Mutating a nanobody against a nucleotidyltransferase domain protein

The target was a nucleotidyltransferase domain protein from Spirochaetes bacterium ADurb.Bin110: MTNKIEYLDRIMDKLGELNIYKVILFGSYANGSADEESDIDLIVILDEDYSPKDYDDWLEIKMKVRRVLREINNDVALNLLVYTRPQYEMIRNEMNSFQKEIHETGKVLYEKAS

The starting nanobody, numbered sequentially along its chain, was: QVQLAESGGGLVQAGGSLRLSCAASGRNFSFEAMGWFRQAPGKERDFVAGIEVGFGLTYYADSVKGRFTITRDNYKNTLYLQMDSLKPEDTAVYYCKGHAINFRTDETYDVWGQGTLVTVSS

The predicted pose of the binder on its target:
């Protein structure tokens, strides 16, 4: 438990190397059901104005964030969902069970001032 | 070890439809994305469609947009490709691919199925 808080601080410090719009904690850690073996589940929204053009472009966007967090990910399991700002706006307009979970139990760790 | 198994290929007339399935089996695996690729005789393997885990965003090659639909059943660990308005140039061996990232090393690795042949006759 204490180690996860320290990992979150390190994560947020490393994400400062990127142009971030929003970071959301979700999953068991956010909803209070986490145990010592739970991974840290994050949605990272890059403050970038484009949508990926294809599968490889999308994968590179995800890898950009994973590379910045590599050293931390060696010590704790991270589940990262990575999107650009236009993708996030599209996603917010859809209703599904995952969007409901994020709305109900997700915790915004960072949001860029508008 | 994770395995992918495609099914649903066959012979179909131009303008027709087919639905491909890809079942994932194994233990201790997690994909970040899954997709369909195809290889026509004498050609390189080309991307067809992909779907990411999470909010389920989809991506399509320009040549199949509006005709093909990728979906994933997370509960059944099954990937689908609905192919409508088929053309002779869609003739290829279609491969299912699982894209995984090692949480500890950020290395990517791919799992491929064996392929299923789709033949579209004019």
């Amino acid at each position: 438990m204490t180690n996860k808080i320290e990992y979150l601080d390190r994560i947020m410090d490393k994400l400062g190397e990127l142009n971030i719009y929003k970071v959301i904690l979700f999953g068991s850690y956010a909803n209070g059901s986490a145990d010592e073996e739970s991974d840290i589940d994050l949605i990272v929204i890059l403050d970038e104005d484009y949508s990926p053009k294809d599968y490889d472009d999308w994968l590179e966007i995800k890898m950009k964030v994973r590379r910045v967090l590599r050293e931390i990910n060696n010590d704790v399991a991270l589940n990262l969902l990575v999107y650009t700002r236009p993708q996030y706006e599209m996603i917010r307009n859809e209703m599904n069970s995952f969007q409901k979970e994020i709305h109900e139990t997700g915790k915004v760790l960072y949001e860029k001032a508008s | 070890q994770v395995q992918l198994a495609e099914s649903g290929g066959g012979l179909v007339q131009a303008g027709g439809s087919l639905r491909l399935s890809c079942a994932a089996s194994g233990r201790n695996f997690s994909f970040e994305a899954m997709g369909w690729f195809r290889q026509a005789p004498g050609k390189e393997r080309d991307f067809v469609a992909g779907i990411e885990v999470g909010f389920g965003l989809t991506y399509y090659a320009d040549s199949v947009k509006g005709r093909f639909t990728i979906t994933r059943d997370n509960y059944k660990n099954t990937l689908y490709l609905q192919m409508d308005s088929l053309k002779p140039e869609d003739t290829a061996v279609y491969y299912c691919k699982g894209h995984a990232i090692n949480f500890r090393t950020d290395e990517t690795y791919d799992v491929w199925g064996q392929g299923t042949l789709v033949t579209v006759s004019s």

Every structure and outcome described here was predicted by computation, and none was measured.

The first mutant, L57->Q/F103->V/D106->E, was predicted to bind far worse than the starting nanobody, which remained the reference, the best design so far. In the binder's CDR2, L57 had rested against target Y83, Q87 and I91, whereas F103 and D106 in CDR3 made little contact. A polar glutamine may suit that largely nonpolar patch less well than leucine, but the mutant could not be placed reliably on the target, leaving its contacts unknown.

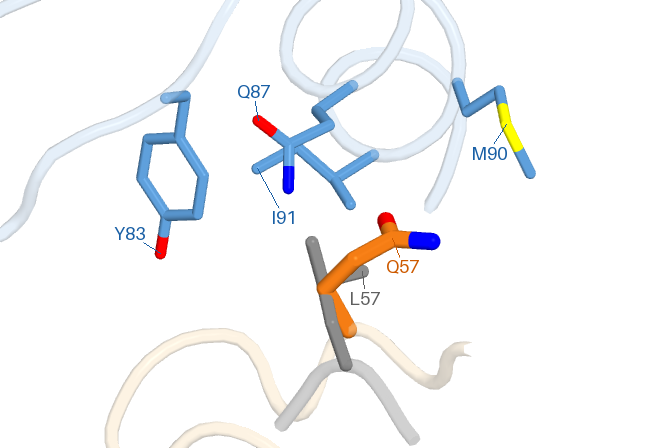
L57->Q beside target Y83, Q87, M90 and I91, with the old side chain gray, the new one orange and target residues blue. Dashes in these pictures mark polar contacts in a single prediction; the text goes by what most predictions agree on, which may be fewer bonds.

E52->R/I101->L/F103->L was predicted to bind worse. E52 in CDR2 had lain against target W58 and Y83 and hydrogen-bonded to the latter, while binder I101 only grazed target R66. Arginine is longer, has the opposite charge and cannot accept a hydrogen bond as glutamate does. That was a plausible cause, although no dependable model of the complex emerged.

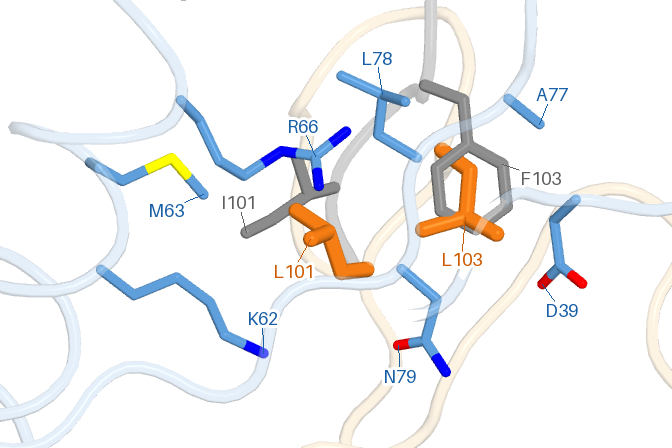
F103->L and I101->L near target K62, R66, L78 and N79.

The combination E32->Q/F55->Y/L57->M/F103->N was predicted to be very harmful, and its binding position was uncertain. Glutamine removed the charge with which E32 in CDR1 had formed a salt bridge to target K62. Binder F55 had nestled among target I43, Y83, I91, F98 and Q99, a mostly hydrophobic pocket where an added hydroxyl could be costly to bury. Neither effect could be separated from the accompanying mutations.

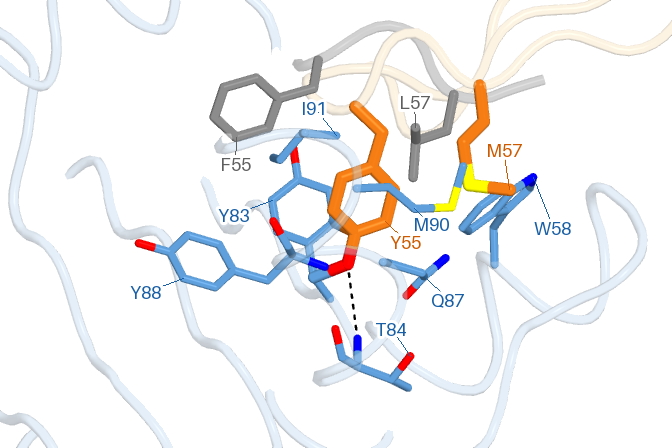
F55->Y and L57->M with target W58, Y83, Q87 and I91.

With A33->V/E52->M/G54->W/H99->Y, predicted binding was far worse. Binder A33 had touched target Y55 and W58, binder H99 had met target L59, and binder G54 had sat at the edge of target L81, Y83 and F98. Enlarging all three may have crowded the interface, while methionine removed the hydrogen-bonding carboxylate at position 52. The modelled complex was too uncertain to test this reading.

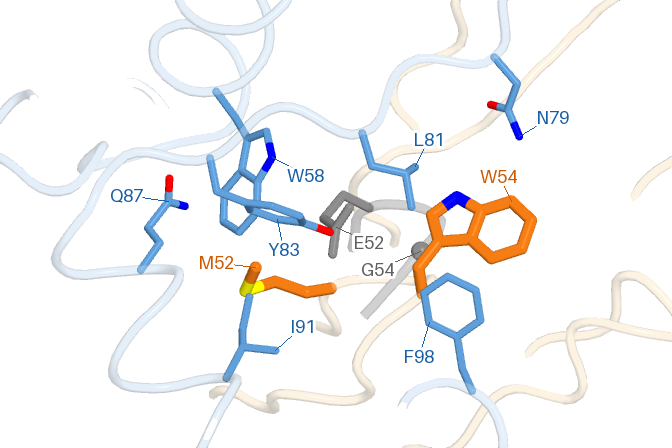
G54->W and E52->M among target W58, L81, Y83 and F98.

The mutant E32->L/E52->S/F55->Y/I101->L was also predicted to bind much worse and had no trustworthy placement. It gave up both the glutamate paired with target K62 and the one bonded to target Y83. Leucine cannot form a salt bridge, and serine may be too short to reach the tyrosine.

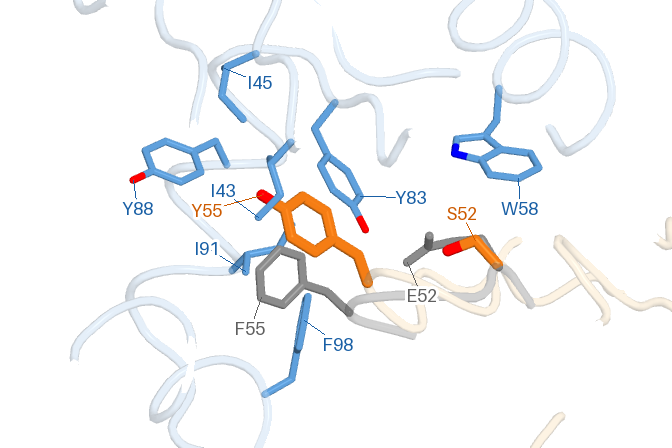
F55->Y and E52->S laid onto the reference's pose, with target I43, W58, Y83, I91 and F98.

Y59->F/H99->F/T105->Y was predicted to be harmless but no real improvement, so the reference stayed. Without its hydroxyl, binder residue 59 lost a hydrogen bond to target Q87, yet its ring remained against target P52 and W58 and also met D54. Binder F99 kept the contact with target L59 and added M63, while position 105 had no consistent partner before or after. Either the hydrogen bond mattered little or the extra packing made up for it.

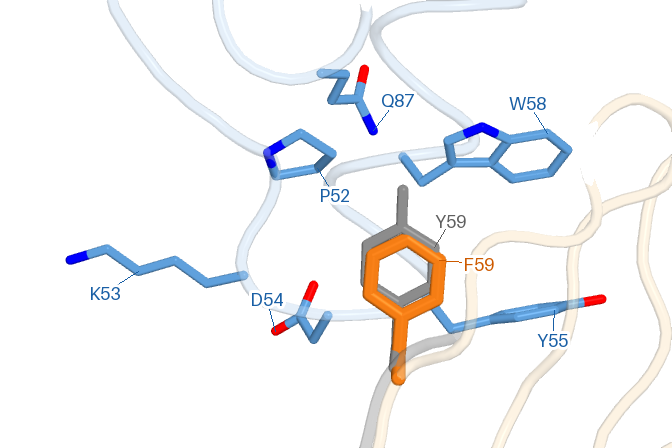
Y59->F beside target P52, D54, W58 and Q87.

For G54->A/L57->V/F103->Y, the prediction was far worse binding, with no clear bound arrangement. Alanine added a methyl group near target L81, Y83 and F98 and would restrict the CDR2 backbone more than glycine. The shorter, branched valine may also have failed to reach the surface around target Q87 and I91 that leucine had covered.

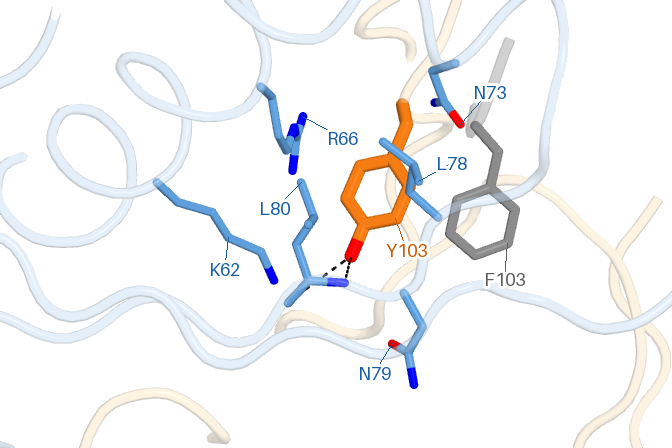
F103->Y near target K62, R66, N73 and N79.

E32->R/M34->F/E52->M was predicted to be strongly harmful. Arginine put a positive charge where the binder had offered a negative one to target K62, presumably turning attraction into repulsion. The carboxylate that bonded to target Y83 was gone too, and binder M34, which had only brushed target Y55, became bulkier. The new contacts could not be established.

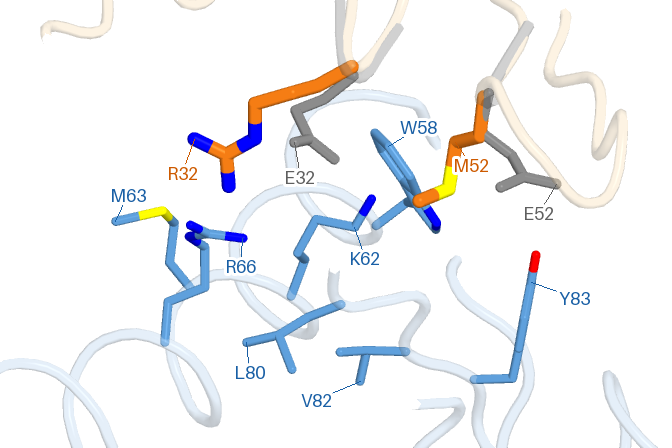
E32->R and E52->M laid onto the reference's pose, with target W58, K62, R66 and Y83.

Next, E52->V/F103->E/R104->D/T105->K was predicted to bind far worse, again without a reliable complex. The three CDR3 residues had made no lasting target contact, so the only direct interactions at stake were those of binder E52 with target W58 and Y83. Valine's side chain cannot hydrogen-bond, though the rearranged charges could also have disturbed CDR3.

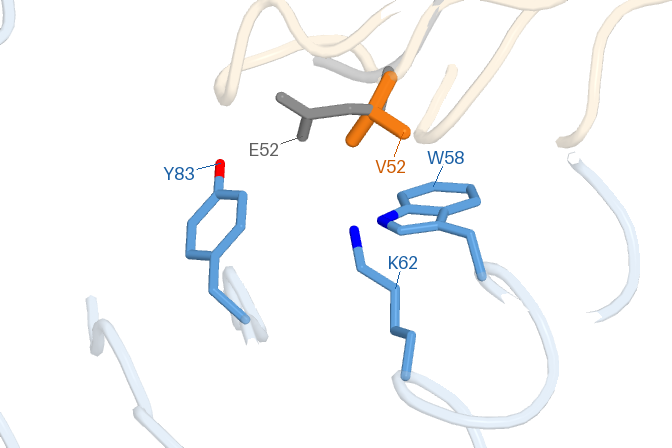
E52->V laid onto the reference's pose, beside target W58, K62 and Y83.

The mutations A33->D/E52->D/F55->L/F103->Y were predicted to be very harmful and left the binding geometry unresolved. Aspartate at binder position 33 brought a charge to a site facing the rings of target Y55 and W58, where shedding water would probably be expensive. The changes at 52 and 55 preserved acidity and hydrophobicity, respectively, but the smaller side chains may have fitted poorly around target Y83.

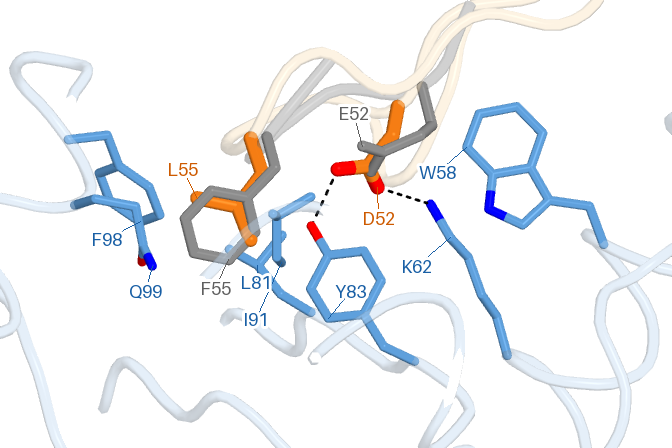
F55->L and E52->D with target W58, Y83, I91 and F98.

G56->R/L57->T/F103->Y was predicted to bind much worse, and the starting nanobody was still the reference. Binder G56 had no stable partner, but a glycine can matter by allowing a loop to turn. Threonine also offered less nonpolar surface than leucine to target Y83 and I91. Without a credible model of the mutant complex, both explanations remained tentative.

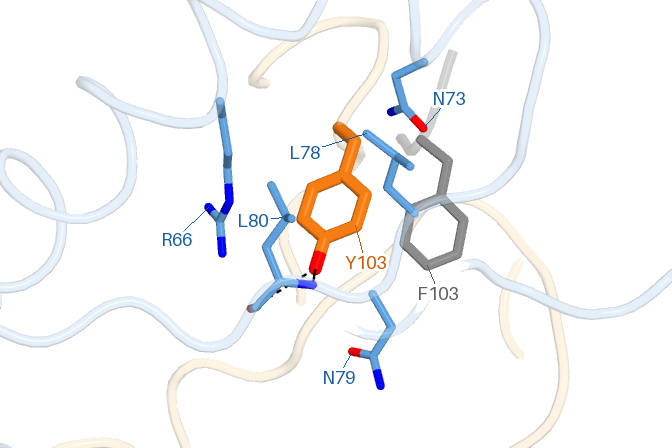
F103->Y beside target R66, N73, L78 and N79.

S30->R/G35->L/F103->K was predicted to bind far better and became the reference. In CDR1, S30 had made no persistent contact, but R30 hydrogen-bonded to the backbone of target L78 and lay against target N79, despite the nearby positive charge of target R66. Binder L35 met target Y55 as framework F47 lost its contact with that ring, and binder K103 found no regular partner. Arginine's long reach and hydrogen-bond donors offered a likely explanation, although that mutation was not tested alone.

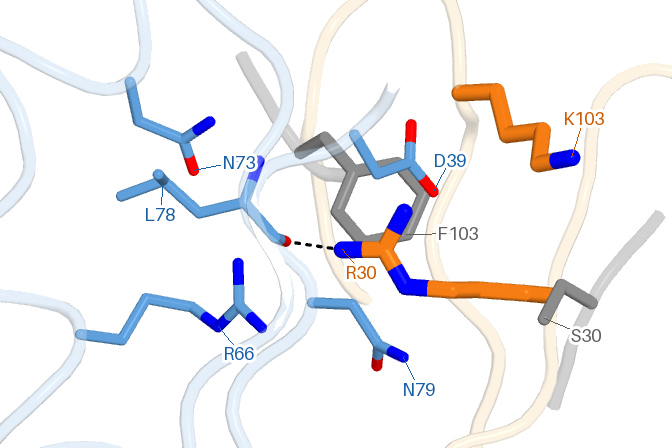
S30->R and F103->K with target D39, R66, L78 and N79.

On that background, A33->G/L35->G/I101->V/D106->G was predicted to be helpful, and all four mutations were carried into the new reference. The glycines at 33 and 35 largely withdrew from target Y55, and residue 33 from target W58 as well. Framework F37 and F47 now packed against target Y55, with F47 also reaching target D54, so the extra room may have let the framework settle closer. Binder V101, like the isoleucine, only skimmed target R66. Binder D106 had by then been forming salt bridges with target R66 and R70 and a hydrogen bond to N73, all of which glycine lost, so the contacts did not fully explain the gain.

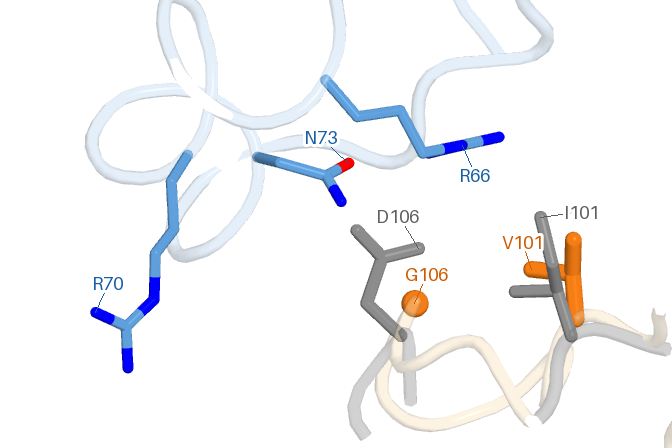
D106->G and I101->V near target R66, R70 and N73.

R30->Y/G33->A/F55->Y/H99->V was predicted to bind far worse than this reference and was dropped. Binder R30 had acquired a salt bridge to target D39; tyrosine replaced it with a hydrogen bond and lost the bond to the target L78 backbone. Tyrosine at binder position 55 hydrogen-bonded to target Q99 but no longer touched I43 and I102, suggesting a poorer fit in the pocket. Binder V99 retained target L59 but lost W58 and a backbone hydrogen bond with target Y55. Renewed packing of binder A33 against target Y55 and W58 evidently did not compensate.

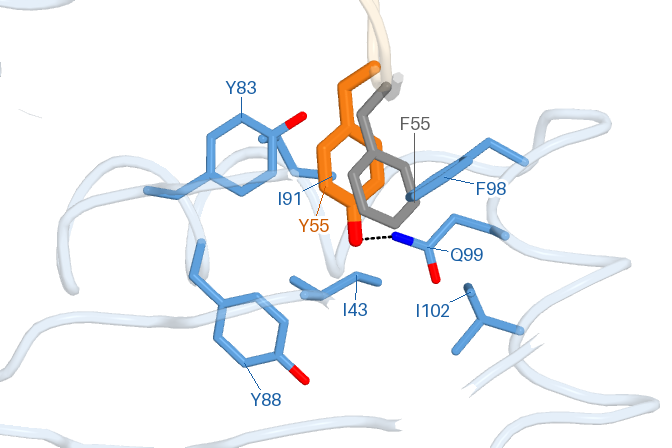
F55->Y among target I43, Y83, I91, F98, Q99 and I102.

R30->S/G33->A/V101->I, which restored three starting residues, was predicted to be very harmful and was not kept. Serine lost the arginine's contacts with target D39, L78 and N79, and binder E32 lost its salt bridge to target K62 and its contact with W58. In return, binder A33 packed against target Y55 and W58, binder I101 against target R66, and binder K103 paired with target D39. The result supported a role for R30 beyond charge pairing, though the other reversions may have contributed.

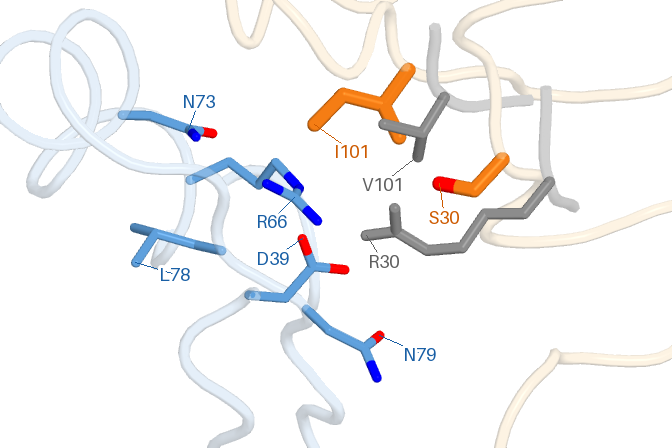
R30->S and V101->I with target D39, R66, L78 and N79.

With G54->V/F55->T/H99->M/T108->M, the nanobody was predicted to bind far worse, and the reference stood. Binder V54 gained packing against target L81 and F98, and both methionines extended their contacts along the target's helical stretch from Y55 to R66. However, binder T55 touched only target Y83, and binder L57 came away from target Y83 and Q87. Vacating the phenylalanine's pocket probably cost more than the added contacts repaid.

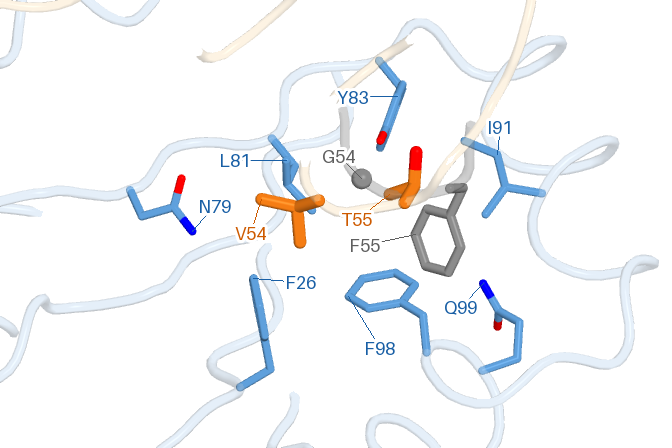
F55->T and G54->V beside target L81, Y83, I91 and F98.

The best design overall carried S30->R/A33->G/I101->V/F103->K/D106->G, with position 35 back at glycine. It had a confidently modelled interface and was predicted to bind far better than the start. Its sequence was: QVQLAESGGGLVQAGGSLRLSCAASGRNFRFEGMGWFRQAPGKERDFVAGIEVGFGLTYYADSVKGRFTITRDNYKNTLYLQMDSLKPEDTAVYYCKGHAVNKRTGETYDVWGQGTLVTVSS

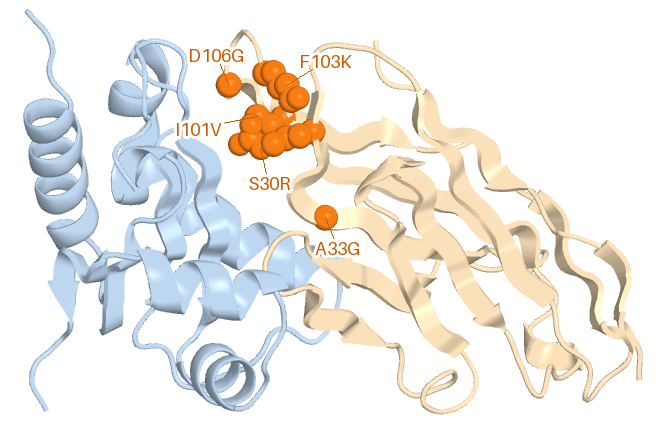
The whole final complex, with the target pale blue, the binder pale orange and side chains that differ from the start as orange spheres.

The predictions favored keeping CDR2 intact: phenylalanine at 55 for the pocket around target I43, Y83, I91, F98 and I102, leucine at 57 beside it, and glutamate at 52 to bond with target Y83. In CDR1 they favored arginine at 30, reaching target D39 and the L78 backbone, and glutamate at 32, facing target K62 and R66. Glycines at 33 and 35 appeared to leave room for target Y55, which was surrounded by binder F37, F47, K97, H99 and D110. Binder positions 59 and 99 supplied rings for packing, and both tolerated phenylalanine.

The predictions disfavored mutants that replaced either interface glutamate, shrank or hydroxylated binder F55, substituted L57, enlarged the CDR2 glycines or removed R30. Because mutations always came in groups, each of these preferences was an inference. Together they favored preserving the modelled hydrophobic core of the interface and extending it with a long, hydrogen-bonding side chain from CDR1.